Researcher: A tryptophan near the start of the target's chain is the most distinctive residue of this site. The target is a ribosomal subunit interface protein from Pseudoalteromonas, and the binder is a nanobody.

The target sequence is: MWVDVFSSHSDTTEAEDNHVDAQIRLMLGRYAGQIDKVEVYLLTDEDMVQASPQYHCTIRVGLKGFQAIEVKEVAGKASDAINACAHRAKRYVKRALRFTG

The starting nanobody is: QVQLVESGGGLVQAGGSLRLSCAASGSISSVDIYGWYRQAPGKQRELVAAIKRNGSTFYADSVKGRFTISRGNAKNTVYLQMNSLSVEDTAVYYCAARGRGRFYTVEDELGYAYWGQGTQVTVSS

The two are predicted to dock like this:
């Protein structure tokens, strides 16, 4: 299962990439046979304008034979936004696949 | 700078197999993704397969189940095993490489900074 990661900062570490991959694999791995690709978008609210930056996670899941599923979460930490968004993606994928068996 | 050299192309009968190799040299520690592209006569160049440093793979729908991308133990060689070849697989095959770019999908050709010169694969019926 392929995961593309898009980030508002260009300097993600290998550890951060591994965390995204691990969360996607944890939540969506059982559906890998029905998934063409996963795209993860990690954006921050403005640079340093806000007192505390907010992290926006969007996960787009390409399912075979279906419209792509897109879910979003916002949190004060990137890891929290990623984790919550992956959990939401699981729920939406599980619902979508219910109609195919 | 990263240099990529393809090998293993040639003529093969339909239903046959071929294994392409891509030797990478230079600052290869900066590479996160290796890709194999192909360009058939009169067509746009298309991504066939890709492999990440972490071992994740991507395949175009047209080659799923027939082609396998892998890396050698030394991590400076990338292979494309092509099975069950058909005339539609006839193309020049290019090895390409990129870093952890955050603005391009795996299919986006503009994300790949380094390219080989290509190797011809011809499948006869």
């Amino acid at each position: 299962m392929w995961v593309d990661v898009f980030s508002s900062h260009s300097d993600t570490t290998e550890a951060e990439d591994n965390h995204v991959d691990a969360q996607i694999r944890l939540m969506l791995g059982r559906y890998a046979g029905q998934i063409d690709k996963v795209e993860v978008y990690l954006l921050t609210d403005e640079d340093m304008v806000q007192a505390s930056p907010q992290y926006h996670c969007t996960i787009r899941v390409g399912l075979k034979g279906f419209q792509a599923i897109e879910v979003k979460e916002v949190a004060g930490k990137a890891s929290d936004a990623i984790n919550a968004c992956a959990h939401r993606a699981k729920r939406y994928v599980k619902r979508a696949l219910r109609f195919t068996g | 700078q990263v240099q990529l050299v393809e090998s293993g192309g040639g003529l093969v009968q339909a239903g046959g197999s071929l294994r392409l190799s891509c030797a990478a040299s230079g600052s290869i520690s900066s590479v996160d993704i290796y890709g194999w592209y192909r360009q058939a006569p009169g067509k746009q160049r298309e991504l066939v397969a890709a492999i990440k440093r972490n071992g994740s793979t991507f395949y175009a729908d047209s080659v799923k189940g027939r082609f396998t991308i892998s890396r050698g133990n030394a991590k400076n060689t990338v292979y494309l095993q092509m099975n069950s070849l058909s005339v539609e697989d006839t193309a020049v095959y290019y090895c390409a490489a990129r870093g952890r770019g955050r603005f391009y999908t795996v299919e986006d050709e503009l994300g790949y900074a380094y390219w080989g010169q290509g190797t011809q694969v011809t499948v006869s019926s």

How do they meet?

Modeller: Binder residues I33, A50, K52, F58 and V106 surround that tryptophan, target W2, while CDR3 also reaches target F6 and D17. Numbering runs sequentially along each chain, without an antibody scheme. All structures and binding effects here are predictions, and experiments might disagree.

Researcher: What does R102T do in the binder's CDR3?

Modeller: It is predicted to be harmless but no help, so the starting design remains the current lead. Arginine lies against target V5, F6 and S7, hydrogen-bonds to T12 and forms a salt bridge with D17. Threonine only grazes V5 and F6, although binder F103 gains contact with target S7. The arginine's contacts apparently bring little net benefit.

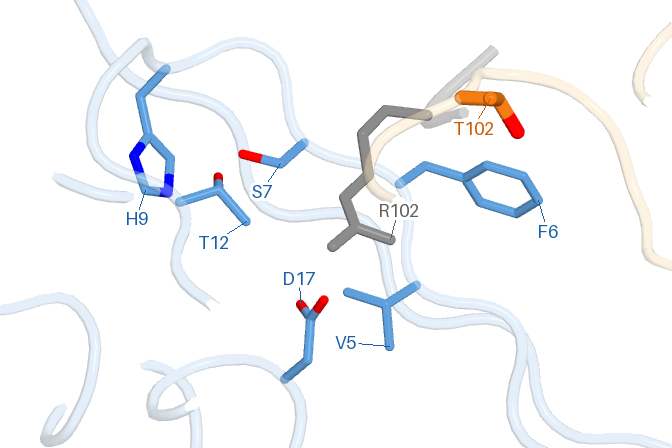
R102T is shown with the old side chain gray, the new one orange, and target residues including V5, F6, T12 and D17 blue. Dashes in these pictures mark polar contacts in a single prediction; only those that persist from model to model count as bonds in the text.

Researcher: And T105S, further along CDR3?

Modeller: This mutant comes out ahead in the prediction and becomes the current lead. Threonine rests on target F6, whereas serine, a methyl group smaller, only brushes D4, F6 and K37. Two like-charge pairings disappear: binder D61 with target D36, and binder E107 with target D4. The smaller residue may let the binder settle with less repulsion.

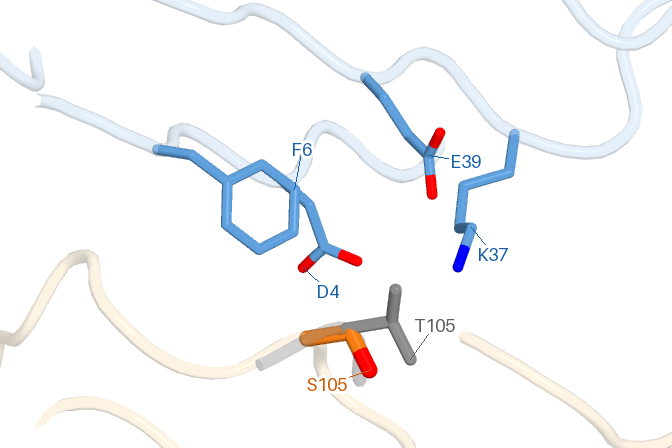
T105S is shown with target D4, F6, K37 and E39.

Researcher: How does F58Q fare in CDR2?

Modeller: It is predicted to bind worse, so F58 stays. Both side chains contact target W2, but an aromatic ring probably suits the tryptophan's broad face better than a polar amide does. Binder E107 also comes close to the like-charged target D4 again.

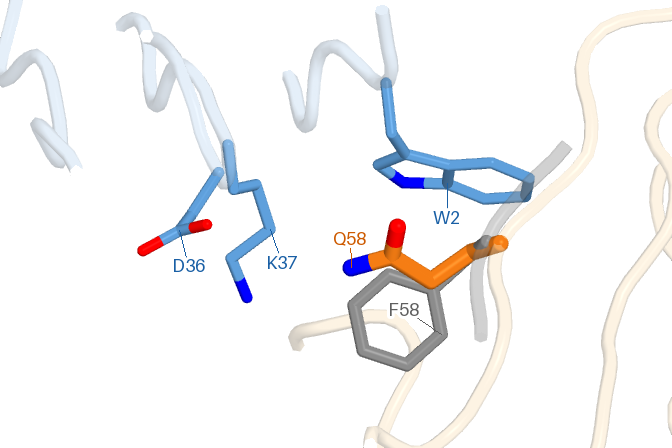
F58Q is shown with target W2, D36 and K37.

Researcher: What about R102G, removing that side chain altogether?

Modeller: The modelled interaction gets stronger, and G102 joins S105 in the current lead. Arginine's salt bridges, here to target E16 and D17, give way to light contact with V5, F6 and S7. Meanwhile binder R53 gains a salt bridge to target E14, and binder F103 settles against target F6 and S7. Glycine may give the loop the room or flexibility to seat its neighbours.

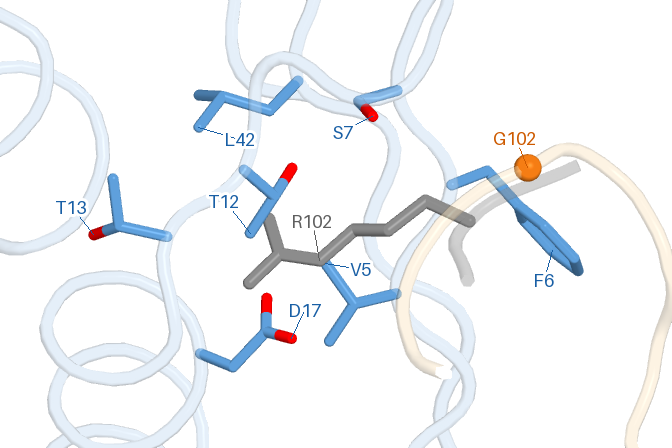
R102G is shown with target V5, F6, S7, T12 and D17.

Researcher: What happens next door with F103I?

Modeller: That is a poorer predicted binder and is set aside. Phenylalanine spans target F6, S7, S8 and L43, while isoleucine hardly reaches F6 and S7. Hydrophobicity alone seems insufficient without the ring's length and flat shape.

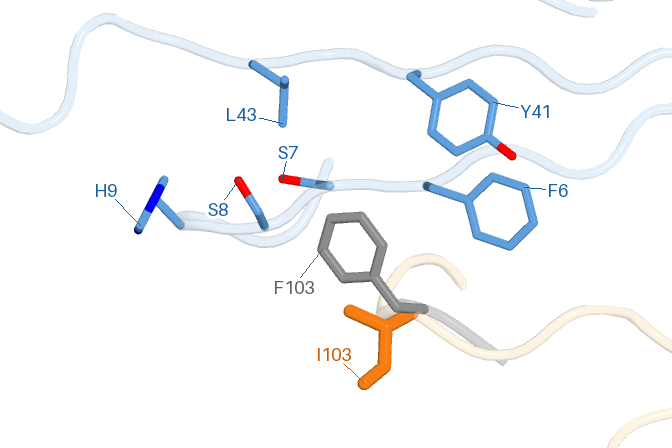
F103I is shown with target F6, S7, S8, Y41 and L43.

Researcher: And I51E+F103D, changing CDR2 and CDR3 together?

Modeller: The pair comes out behind in the prediction and is dropped. Binder position 51 only skims target W2 with either residue. Aspartate at 103 gives up the ring's packing, keeping a trace of contact with target F6. That loss is a plausible cause, but the new charge at 51 could also contribute.

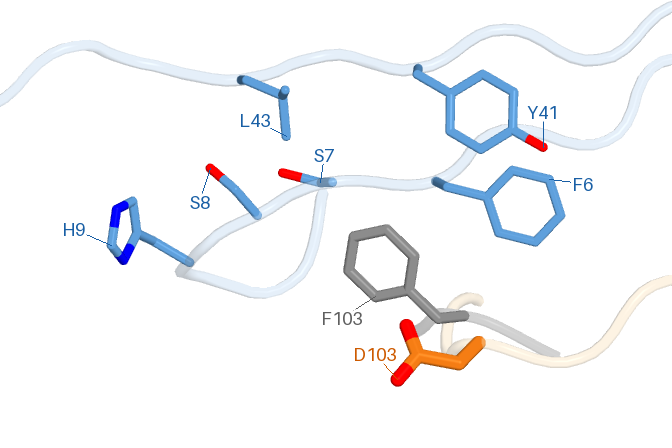
F103D is shown with target F6, S7, S8, Y41 and L43.

Researcher: What does V106Y do in CDR3?

Modeller: It is predicted to bind far worse, so valine stays. V106 sits against target W2 and makes a backbone hydrogen bond to target D4. The mutant cannot be placed reliably, leaving its contacts unknown, but tyrosine may be too bulky for this spot.

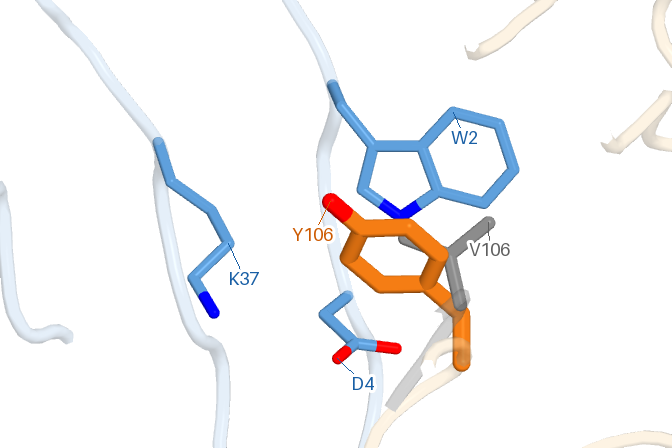
V106Y is shown with target W2, D4 and K37.

Researcher: How about N54H in CDR2?

Modeller: It comes out about level in the prediction, and the current lead keeps N54. Both residues hydrogen-bond to target D21, and histidine adds some packing against it. Preserving the polar contact may be what makes the swap tolerable.

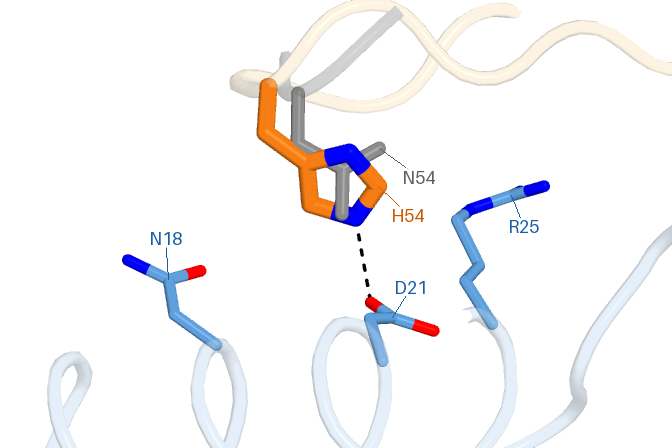
N54H is shown with target N18, D21 and R25.

Researcher: And S56W, in the same loop?

Modeller: The modelled interaction gets weaker, and the mutation is not kept. Serine lightly touches target W2, D21 and R25, while tryptophan presses against M1, W2, V3 and R25. Those added contacts do not explain the decline, though fitting so large a ring could carry a cost.

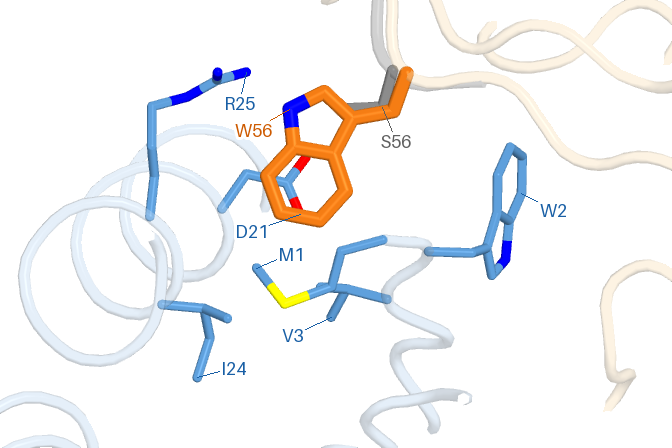
S56W is shown with target M1, W2, V3, D21 and R25.

Researcher: What comes of A50G+S56L, both in CDR2?

Modeller: This mutant is a better predicted binder, and both mutations enter the current lead. Leucine puts a hydrophobic side chain against target W2, while glycine loses most of alanine's contact with it. Binder N54 also gains a hydrogen bond to target N18, and binder F103 reaches target Y41. This comparison alone cannot divide the credit.

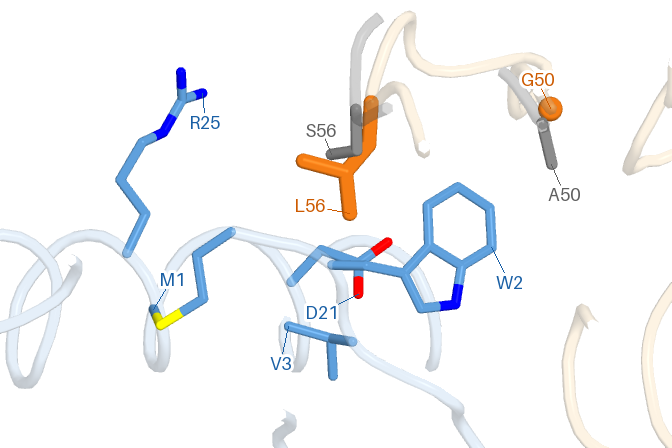
A50G+S56L is shown with target M1, W2, V3, D21 and R25.

Researcher: What about L56S+G102T?

Modeller: It comes out far behind in the prediction, so the current lead stands. Position 56 trades packing against target W2 for a hydrogen bond to target R25. Threonine at 102 loses the backbone hydrogen bond that glycine now makes with target S7. Binder K52, N54 and R100 lose polar contacts too, suggesting a wider shift that either mutation could cause.

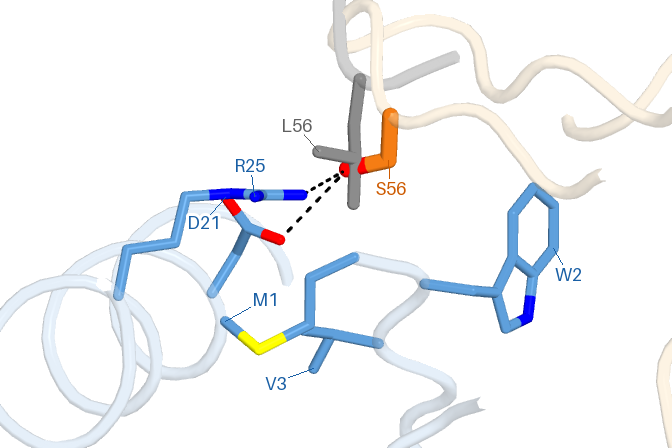
L56S is shown with target M1, W2, V3, D21 and R25.

Researcher: And L56D by itself?

Modeller: That is predicted to be very harmful, and leucine stays. No dependable arrangement emerges for the mutant. Aspartate would replace a hydrophobic contact with target W2 by a negative charge near target D21, which is probably unfavorable on both counts.

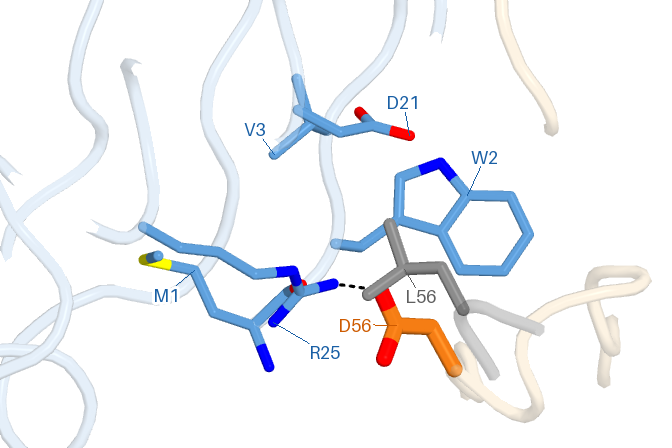
L56D is shown with target W2, D21 and R25.

Researcher: How does T57F+R100Y fare, across CDR2 and CDR3?

Modeller: The modelled interaction gets much weaker, and neither mutation is kept. Binder R100 hydrogen-bonds to target T12, lies along T13 and E14, and forms a salt bridge with D17. Tyrosine still touches E14 and D17 but loses those polar bonds. Position 57 stays peripheral, while binder L56 moves from target W2 to D21. Losing arginine is the likelier cause, though it is not isolated here.

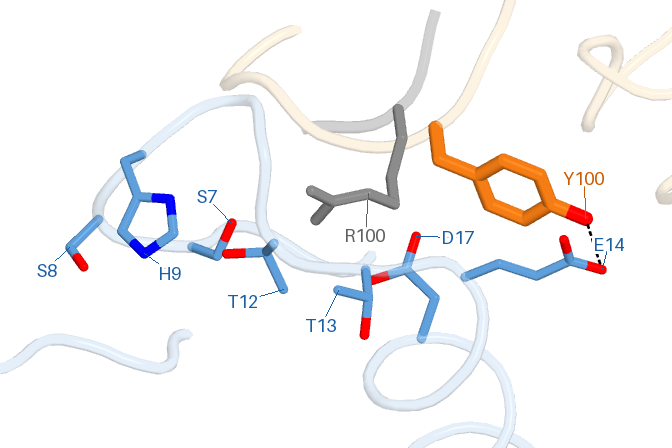
R100Y is shown with target T12, T13, E14 and D17.

Researcher: What does G50N do?

Modeller: It is a much poorer predicted binder and is discarded. Glycine sits just within reach of target W2, and the mutant has no trustworthy placement. Asparagine may crowd the tryptophan or bury a polar group without a partner.

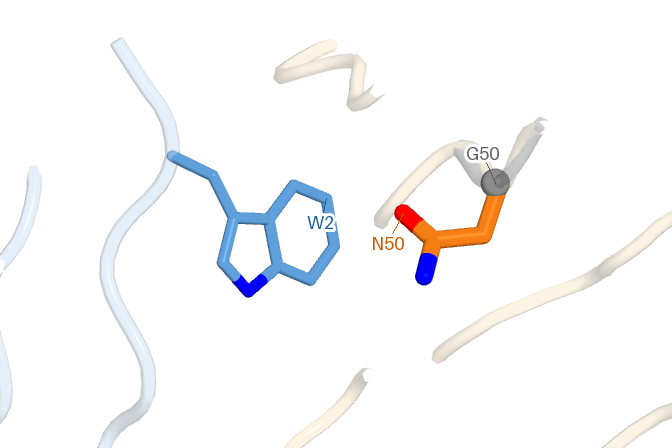
G50N, laid onto the earlier design's pose, is shown with target W2.

Researcher: And G50E+Y104F?

Modeller: This pair is predicted to bind far worse, leaving the current lead unchanged. Binder G50 and the CDR3 residue Y104 only graze target W2 and F6 respectively, and the mutant's contacts are too uncertain to describe. A large, charged residue at 50 could repeat asparagine's difficulty, but losing the hydroxyl at 104 may matter too.

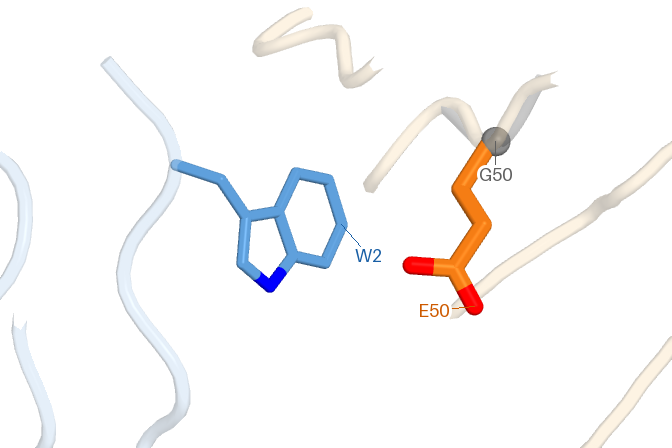
G50E, laid onto the earlier design's pose, is shown with target W2.

Researcher: What happens with R100T alone?

Modeller: It falls far behind in the prediction, so R100 is retained. The modelled complex is unreliable, but short, neutral threonine cannot replace arginine's salt bridge to target D17 and is unlikely to match its reach along T12 to E14. This acidic patch appears to favor a long, positive side chain.

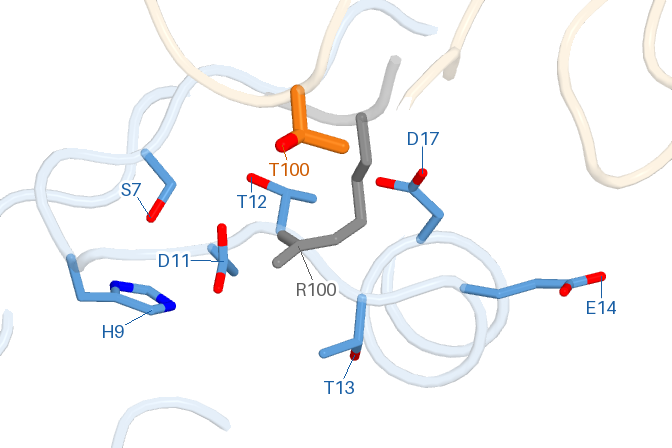
R100T is shown with target T12, T13, E14 and D17.

Researcher: How about R53Y in CDR2?

Modeller: It is predicted to be strongly harmful, and arginine stays. Binder R53 forms a salt bridge with target E14, which uncharged tyrosine cannot do. That is the probable cost, although the mutant's position on the target is unresolved.

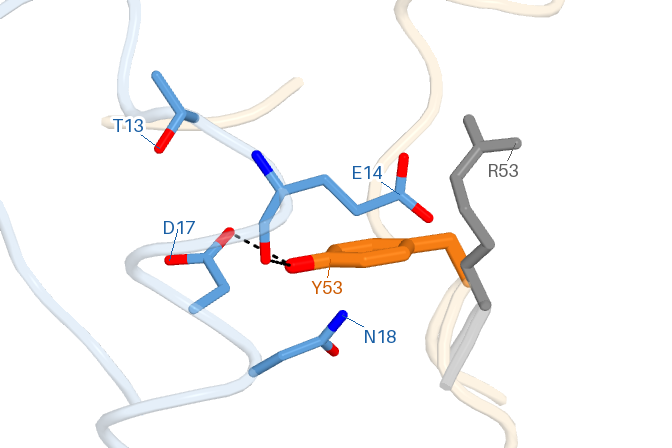
R53Y is shown with target T13, E14, D17 and N18.

Researcher: And G50A, restoring the starting residue?

Modeller: It is predicted to bind better and becomes the current lead. Alanine, like glycine, makes only light contact with target W2 here, while binder L56 gains packing against target D21. The methyl group may subtly adjust the fit. The result also implies that S56L supplies the predicted gain in A50G+S56L, since the design does better still without the glycine.

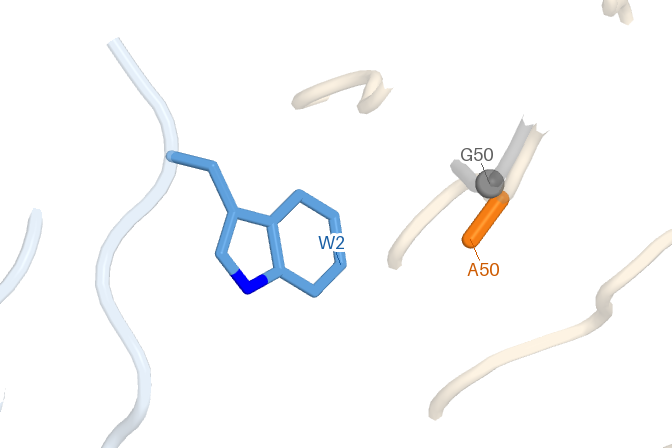
G50A is shown with target W2.

Researcher: What does G102T+S105T do?

Modeller: The modelled interaction gets far weaker, so both mutations are dropped. Position 102 loses its backbone hydrogen bond to target S7, while threonine at 105 adds only glancing contacts with target K37 and E39. Binder F103 loses contact with target Y41 and L43, and binder E107 again approaches target D4. The branched side chains may displace the loop, but their shares cannot be separated.

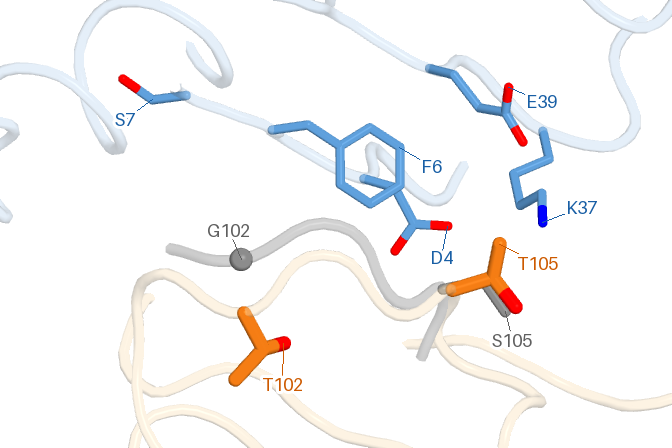
G102T+S105T is shown with target D4, F6, S7, K37 and E39.

Researcher: Which design ranks best overall?

Modeller: The one carrying S56L+R102G+T105S. It is predicted to bind far better than the start, with a confidently modelled interface.

Its sequence is: QVQLVESGGGLVQAGGSLRLSCAASGSISSVDIYGWYRQAPGKQRELVAAIKRNGLTFYADSVKGRFTISRGNAKNTVYLQMNSLSVEDTAVYYCAARGRGGFYSVEDELGYAYWGQGTQVTVSS

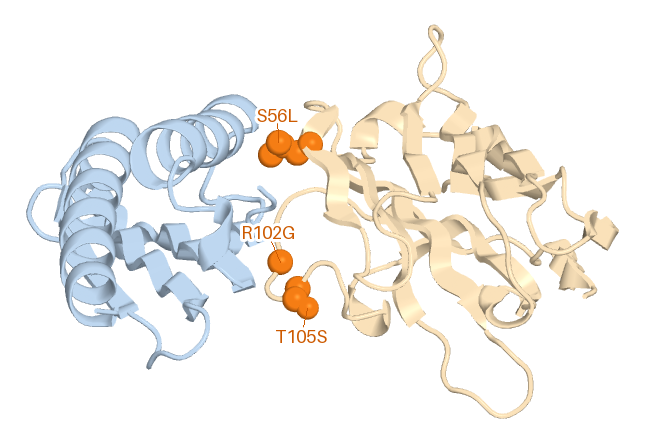
The whole final complex is shown with the target pale blue, the binder pale orange, and side chains that differ from the start as orange spheres.

Researcher: So what does this target want from a binder?

Modeller: The predictions favor a snug, largely hydrophobic surround for target W2, built from binder I33, K52, an aromatic F58 and a compact V106. Nearby, alanine is the best residue tried at 50. At 56, leucine, which rests against target D21 in the final model, outranks serine, tryptophan and aspartate.

Along the target's acidic helix, they favor binder arginines at 53 and 100, paired with target E14 and D17, and a hydrogen-bonding asparagine or histidine at 54 facing target D21. In CDR3, they favor phenylalanine at 103 against target F6, S7, Y41 and L43, with small residues nearby: glycine at 102, bonded through its backbone to target S7, and serine at 105.

They argue against larger polar residues at 50, negative charge at 56, a bulky ring at 56 or 106, and losing either the rings at 58 and 103 or the arginines at 53 and 100. As positions 56 and 102 show, more contact does not by itself make a better predicted binder.